# Mutating a minibinder against a Mycolicibacterium fortuitum peptidase domain

A tyrosine near the end of a helix, offering both an aromatic face and a hydroxyl, marks this site on the Peptidase M15C domain-containing protein from Mycolicibacterium fortuitum.

Target sequence: MVGDVIGIFEDLYSVRFPVEKMRTVDHYPRAADELSMEDNNTSAFNCRPLPSGSWSLHAYGRAVDINPLVNPYISATGDLQPVTARAYLDRTRTDQGMIRDGDVVVRTFAARGWRWGGHWRDPIDYQHFERR

Starting minibinder: MTELEKFKPAWDLLGEVYNLLQDGKYNEKIDKKLYKKQKKLYKDDPEMLKAVDIIFKIARRFEKEQQ

The two are predicted to dock like this:
């Protein structure tokens, strides 16, 4: 899956999709997922409850999270991650790096067999792309 | 080496290169230094060396497009 991920990011750069930053998890104190998400950091290592049971998907490079501040995760019980992303629950906003249904980023991932978490219900995961 | 242990180094390198490109800091001097470092570090890991070569090929293409 390494080659898949590299190819996807090549495609995203080519179409000028704005990925804000891609810092290592070690950049954040104690590799804290919440701090990484609040910083809008694109990552492959943030763990959370997902319909796919997807702890292992992140571990094996089969899941990535794109611009997590502007594309928040909402748990089945309504819990928001990152907690500072409340304004971005309004998906009609036009902030750079927001992902909506039909966007070029969603189609780029889909062309390689990756599914977008923004279509899900309970939880909804606007940052999340995965491939089984 | 596990799949996770192999994926993380490639992801971290991809991110480092991507950040340099976005910040306008990727140039030939940085390319040579970073590429040499990766080839030395992963000399016994042929799968990671393939990822290194792919990442740097892409970075060089995008650097050229920005000039």
């Amino acid at each position: 899956m390494v080659g898949d991920v590299i190819g996807i990011f090549e495609d995203l750069y080519s179409v000028r999709f704005p990925v804000e930053k891609m810092r290592t998890v070690d950049h954040y104190p104690r590799a804290a997922d919440e701090l990484s998400m609040e910083d809008n950091n694109t990552s492959a290592f943030n763990c959370r409850p997902l319909p796919s049971g997807s702890w292992s998907l992140h571990a094996y490079g089969r899941a990535v999270d794109i611009n997590p501040l502007v594309n928040p995760y909402i748990s089945a019980t309504g819990d928001l991650q990152p907690v500072t992303a409340r304004a971005y629950l309004d998906r009609t906003r036009t902030d750079q790096g927001m992902i909506r249904d039909g966007d070029v980023v969603v189609r780029t991932f889909a062309a390689r067999g990756w599914r977008w978490g923004g279509h899900w219900r309970d939880p909804i995961d606007y940052q999340h792309f995965e491939r089984r | 080496m596990t799949e996770l242990e192999k994926f993380k180094p490639a992801w971290d390198l991809l991110g480092e290169v991507y950040n340099l490109l976005q910040d306008g800091k990727y140039n030939e001097k940085i390319d040579k230094k970073l590429y040499k470092k990766q080839k030395k570090l992963y000399k016994d890991d042929p799968e990671m060396l393939k990822a290194v070569d792919i990442i740097f090929k892409i970075a060089r293409r995008f650097e050229k497009e920005q000039q």

All structures and outcomes here are computed predictions, and none comes from an experiment. The binder meets the target through its helices 1 and 3. Each round mutates the current lead, the best binder so far, and is judged against it.

## Round 1: N19Y and I58N

N19 in helix 1 hydrogen-bonds to the backbone of target M22, and I58 in helix 3 rests against target E10. What happens with tyrosine at 19 and asparagine at 58?

Result: The pair is predicted to diminish binding. The binder cannot be placed reliably, so contacts offer no explanation.

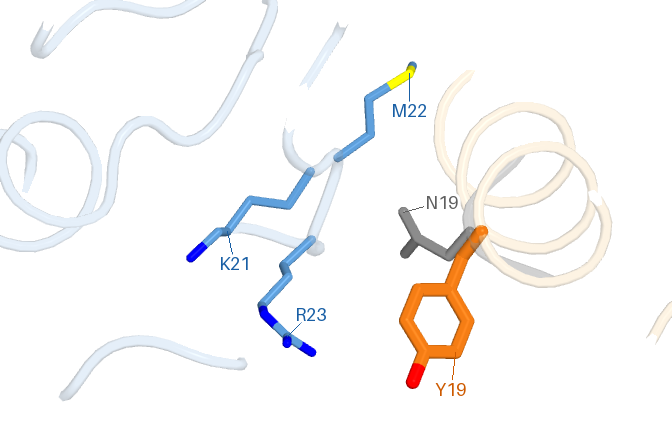
N19Y, with the old side chain gray, the new one orange, and target K21, M22 and R23 blue. Throughout, dashed lines are the polar contacts of just the one model drawn; only those that persist from model to model count as bonds in the text.

## Round 2: L4P

L4, early in helix 1, touches target A59. How does proline fare here?

Result: It is predicted to be harmless, and the lead is unchanged. P4 touches target A59 and Y60, and is probably tolerated because proline disturbs a helix least in its first turn.

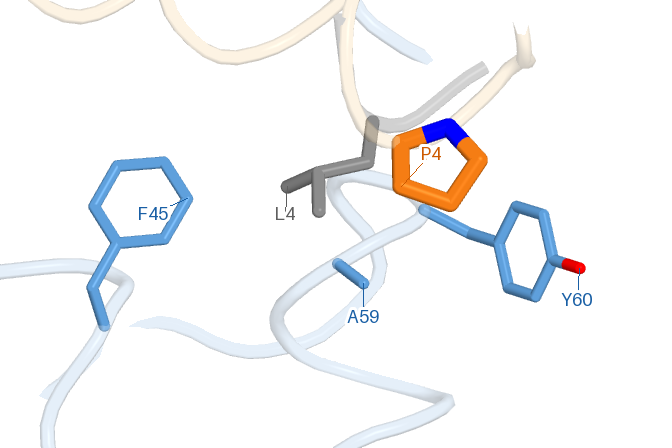
L4P beside target F45, A59 and Y60.

## Round 3: F7T

F7 in helix 1 nestles among target V2, V5, A44, F45 and G61. What does a small, polar threonine do?

Result: The mutation is predicted to be harmful. T7 reaches only target V2, suggesting that it underfills this nonpolar patch.

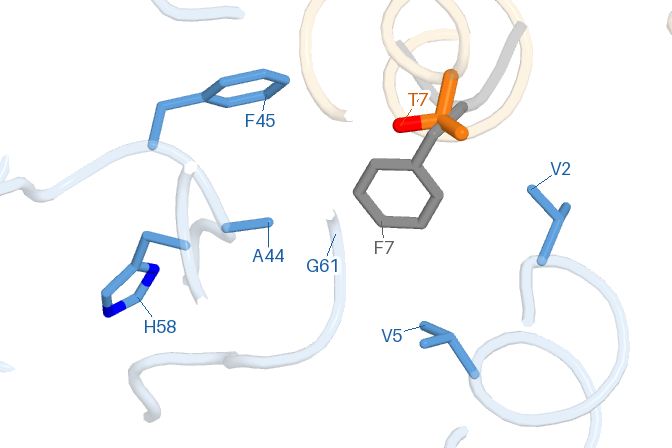
F7T among target V2, V5, A44 and F45.

## Round 4: F62A and E65W

In helix 3, F62 lies against target E10, Y13 and S14, while E65 grazes target R16. What if they become alanine and tryptophan?

Result: This is predicted to diminish binding. Both new residues touch target Y13, but A62 misses target E10 and S14. The added ring may not replace the lost one, though neither mutation is tested alone.

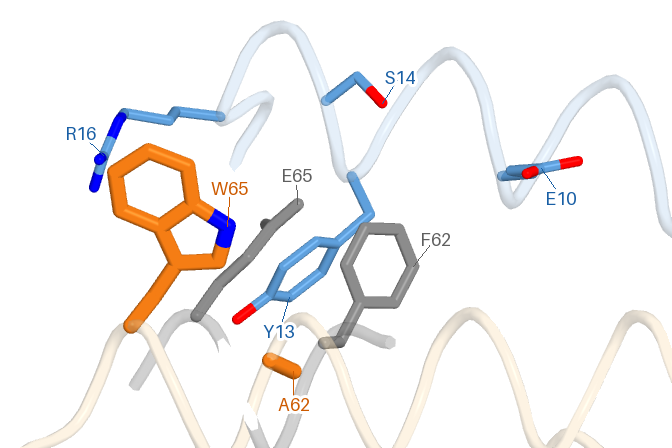
F62A and E65W near target E10, Y13, S14 and R16.

## Round 5: E3I and F7W

E3 in helix 1 touches target Y60, and F7 occupies the patch around target V5 and F45. How do isoleucine and tryptophan compare?

Result: Together they are predicted to be harmless, but are not kept. Both retain the old contacts, and W7 adds a hydrogen bond to the backbone of target H58. The patch apparently accepts a larger ring.

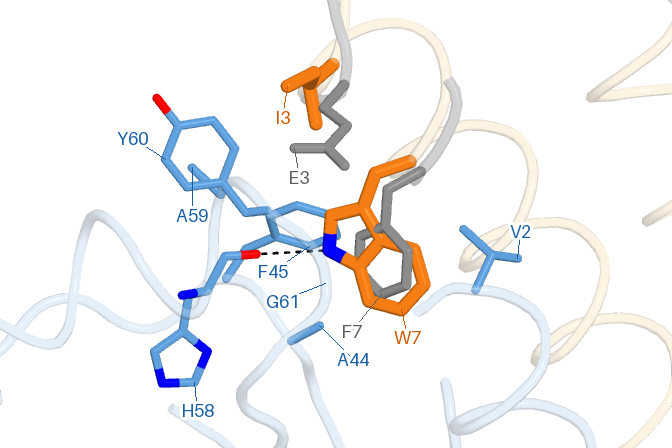
F7W and E3I by target F45, H58 and Y60.

## Round 6: L4Q

L4 meets target A59 with a nonpolar side chain. What does polar glutamine change?

Result: The swap is predicted to be neutral and is set aside. Q4 touches target Y60, while binder E3 leaves that residue to hydrogen-bond with the backbone of target M1. Leucine seems dispensable here.

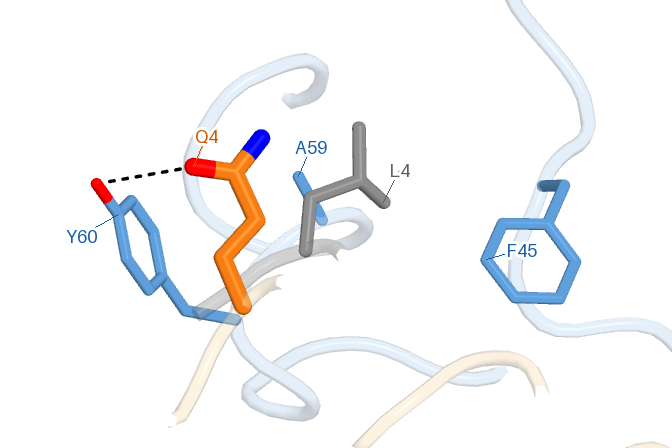
L4Q near target F45, A59 and Y60.

## Round 7: L13A

L13 in helix 1 makes no lasting contact with the target. What comes of trimming it to alanine?

Result: L13A is predicted to boost binding greatly and enters the current lead. A13 has no lasting contact either, but other binder residues shift: L4 gains target F45, K8 gains target T24 and W11 gains target R23, while F7 loses target A44 and F45. The effect is presumably indirect, perhaps through how helix 1 settles.

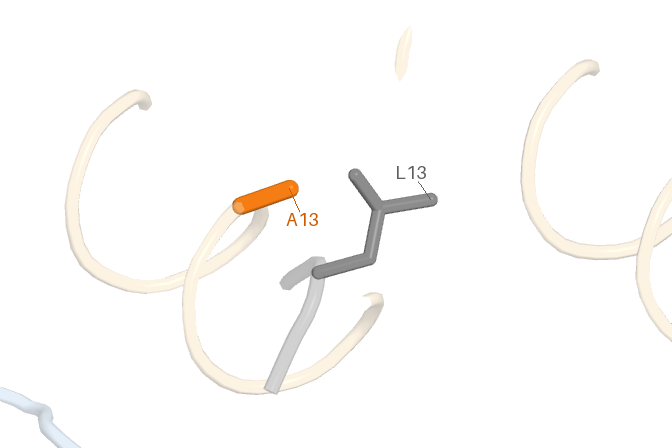
L13A, with no target residue close enough to draw.

## Round 8: N19Q and R61Y

N19 now hydrogen-bonds to the backbone of target V19 and E20, and R61 in helix 3 forms a salt bridge with target E10. What do glutamine and tyrosine bring?

Result: They are predicted to diminish binding sharply. Q19 trades the backbone bonds for contact with target K21, and Y61 finds no steady partner. Losing the charge pair is a plausible cause, but either mutation could contribute.

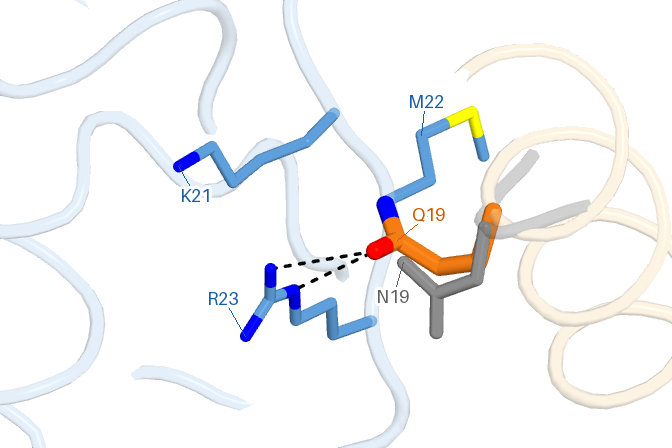
N19Q near target K21, M22 and R23, with the old binder laid onto the new pose.

## Round 9: N19I and A51N

N19 bonds to the target backbone, while A51 in helix 3 only brushes target V2 and I6. How do isoleucine at 19 and asparagine at 51 fare?

Result: The pair is predicted to be helpful, and both are carried forward. I19 lies against target V19, and N51 meets target V2 and I6 more fully. Closer packing may outweigh the lost hydrogen bonds, though the credit cannot be divided.

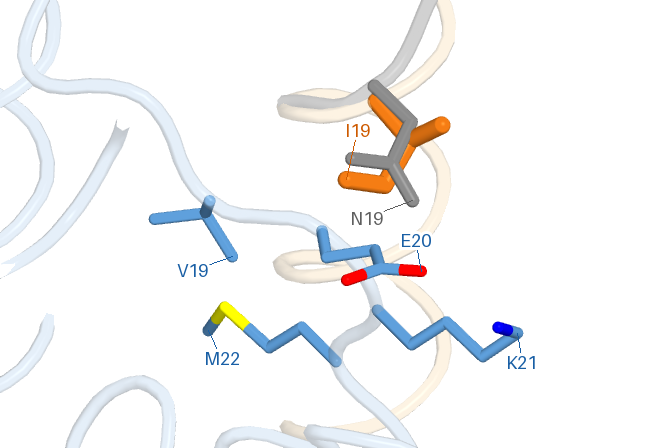
N19I beside target V19, E20, K21 and M22.

## Round 10: N51D

N51 sits against target V2 and I6. What if it becomes negatively charged aspartate?

Result: The charge is predicted to be harmless, and the lead keeps N51. D51 makes the same contacts, probably because its shape is so similar.

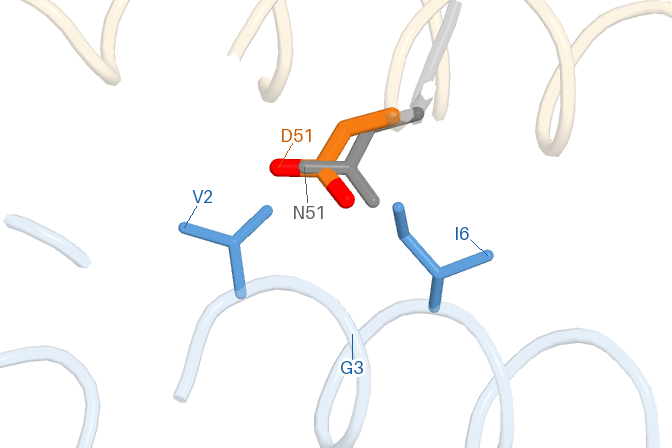
N51D next to target V2, G3 and I6.

## Round 11: L4E and I54F

L4 now touches target F45, C47 and A59, and I54 in helix 3 skims target I6. What follows from glutamate and phenylalanine?

Result: Binding is predicted to stay about level, so neither is adopted here. E4 hydrogen-bonds to the backbone of target C47, and F54 covers target I6 and G7. Extra contacts apparently need not bring an advantage.

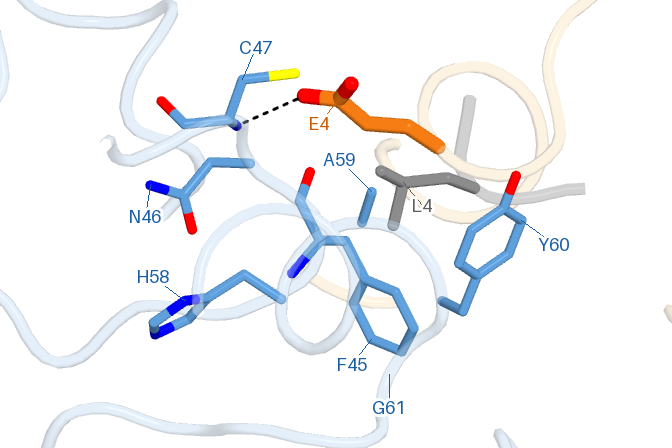
L4E near target F45, N46, C47 and A59.

## Round 12: Y18Q

Y18 in helix 1 lies among target F9, L12, Y13 and V19, hydrogen-bonding to the backbone of target L12, Y13 and F17. What happens with glutamine?

Result: This is predicted to be very harmful. Q18 touches only target F9 and M22, and the backbone bonds disappear. Tyrosine probably suits this hollow because its ring fills nonpolar space while holding a hydroxyl near the backbone.

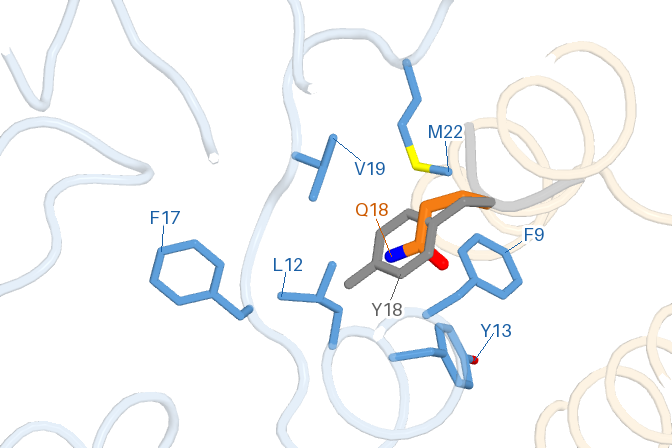
Y18Q among target F9, L12, Y13, F17 and V19.

## Round 13: L4E, W11F, I55L and R61K

In helix 1, L4 touches target F45, C47 and A59, while W11 spans a pocket including target V5, M22 and A44 and bonds to the backbone of target R23. In helix 3, I55 meets target I6 and R61 pairs with target E10. What does changing all four do?

Result: The set is predicted to boost binding and joins the current lead. E4 hydrogen-bonds to target Y60, F11 occupies the pocket without the backbone bond, L55 only grazes target I6, and K61 preserves the salt bridge. Binder D12 also gains a hydrogen bond to target T24. The new polar contacts may help, but no mutation can be singled out.

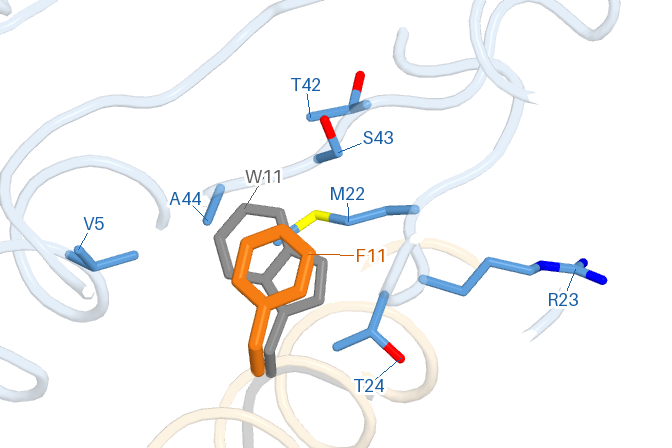
W11F amid target V5, M22, R23 and A44.

## Round 14: E4V and A10F

E4 hydrogen-bonds to target Y60, and A10 in helix 1 scarcely reaches target V2. How do valine and phenylalanine compare?

Result: Together they are predicted to be harmful. V4 moves to target F45 and C47, F10 contacts target V2 and I6, and binder F11 loses target M22 and R23. Bulk at position 10 may displace the helix, though the lost hydrogen bond could also matter.

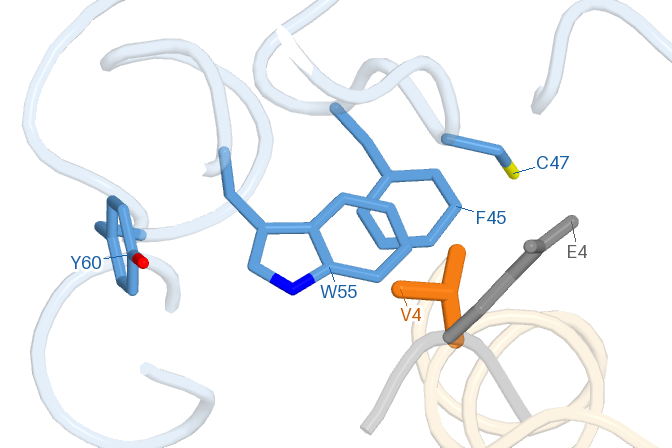
E4V near target F45, C47 and Y60.

## Round 15: E4L and Q22M

E4 bonds to target Y60, and Q22 in helix 1 to the backbone of target V19. What if they become nonpolar leucine and methionine?

Result: The exchange is predicted to diminish binding. L4 touches target A59 and Y60, and M22 turns to target Y13 and R16. Neither keeps its predecessor's hydrogen bond, which may account for the decline.

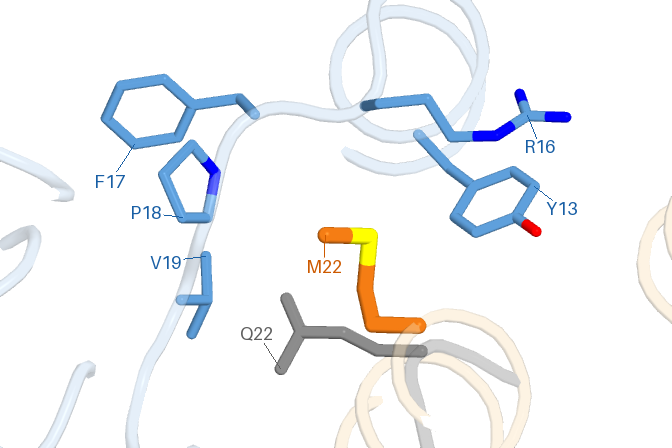
Q22M beside target Y13, R16 and V19.

## Round 16: L21F

L21 in helix 1 leans on target Y13 and hydrogen-bonds to it through its own backbone. What does phenylalanine do here?

Result: L21F is predicted to be harmful. Both interactions survive, but binder Q66 loses its packing against target Y13, and binder F7 loses target A44. Crowding is possible, though the contacts give no clear cause.

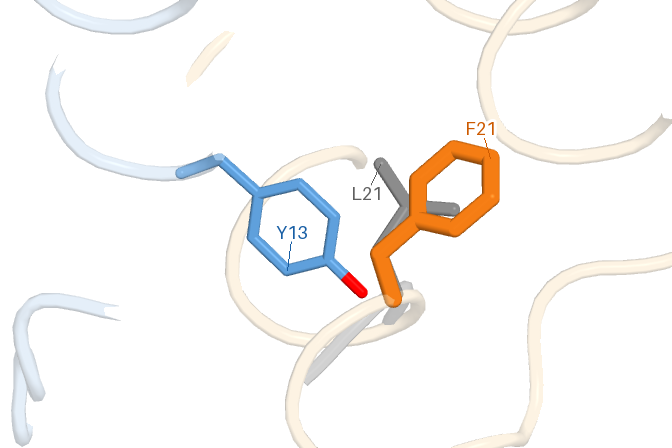
L21F next to target Y13.

## Round 17: F7L, F11L, L14I and Y18N

Along helix 1, F7 touches target V2 and A44, F11 and L14 meet target V5 and M22, and Y18 bonds to the backbone of target Y13 and F17. How does the design respond to replacing them together?

Result: These mutations are predicted to diminish binding severely. L7 keeps only target Y60, L11 and I14 both lose target M22, and N18 touches only target F9. Removing the rings probably leaves the site underfilled, consistent with F7T and Y18Q.

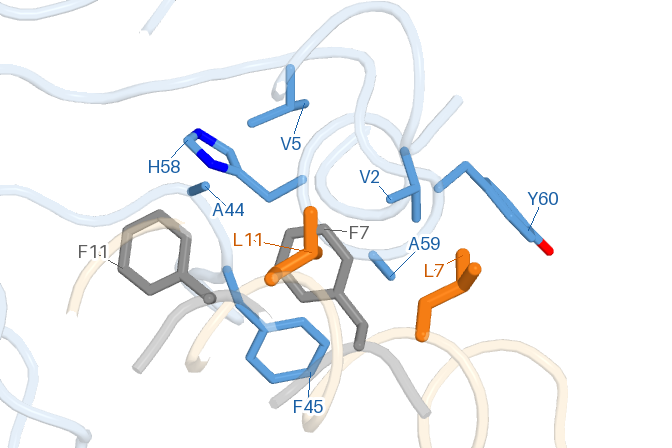
F11L and F7L near target V5, A44, F45 and Y60.

## Round 18: I58A

I58 rests against target E10. What does shortening it to alanine change?

Result: It is predicted to be harmless, and the lead stays as it is. A58 still touches target E10, and binder L55 gains target I6, so bulk here seems unnecessary.

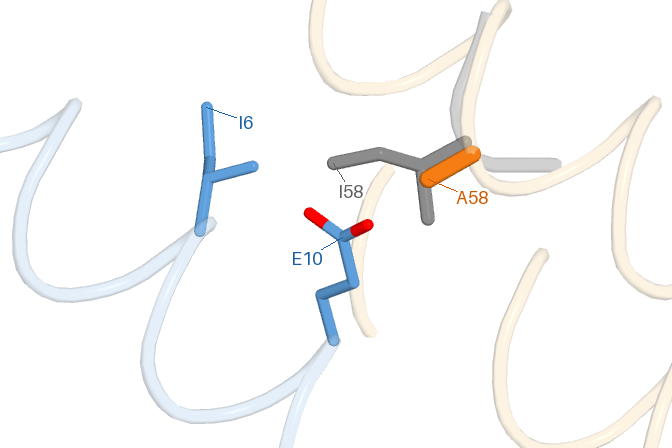
I58A by target I6 and E10.

## Round 19: F11W

F11 sits among target V5, M22, R23, T24, S43 and A44. What if tryptophan returns?

Result: The reversal is predicted to be neutral, so F11 stays. W11 additionally reaches target F9, T42 and V64, but binder L14 loses target V5 and I6, perhaps offsetting that gain. W11F alone therefore seems unlikely to explain round 13.

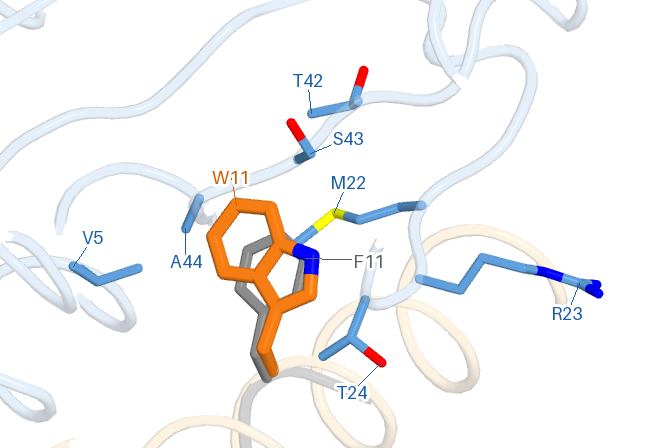
F11W amid target V5, M22, T42 and A44.

## The overall best design

The round 13 design is the best, carrying L4E, W11F, L13A, N19I, A51N, I55L and R61K. It is predicted to bind far better than the start, with a confidently modelled interface.

Final sequence: MTEEEKFKPAFDALGEVYILLQDGKYNEKIDKKLYKKQKKLYKDDPEMLKNVDILFKIARKFEKEQQ

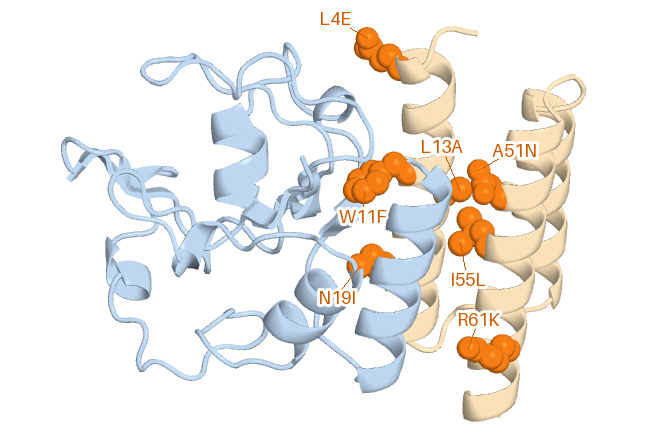
The final complex, with the target pale blue, the binder pale orange and side chains that differ from the start as orange spheres.

## What does this target want from a binder?

The predictions favor an aromatic stripe along binder helix 1: phenylalanine or tryptophan at 7 and 11, followed by nonpolar L14 and a tyrosine at 18 that both packs and bonds to the target backbone. In the best design, binder E4, D12 and Q22 flank this stripe with hydrogen bonds, I19 adds packing, and K8 pairs with target D26. Alanine is strongly favored over leucine at binder position 13, although it makes no lasting target contact.

On helix 3, the favored designs keep lysine or arginine at 61 opposite target E10, and F62 against target Y13. Binder positions 4, 51 and 58 tolerate some variety.

The predictions argue against small polar replacements at binder positions 7 and 18, and against phenylalanine at 21. Less certainly, because these mutations came in pairs, they also disfavor adding bulk at 10 or giving up the hydrogen bond at 22, the positive charge at 61 or the ring at 62.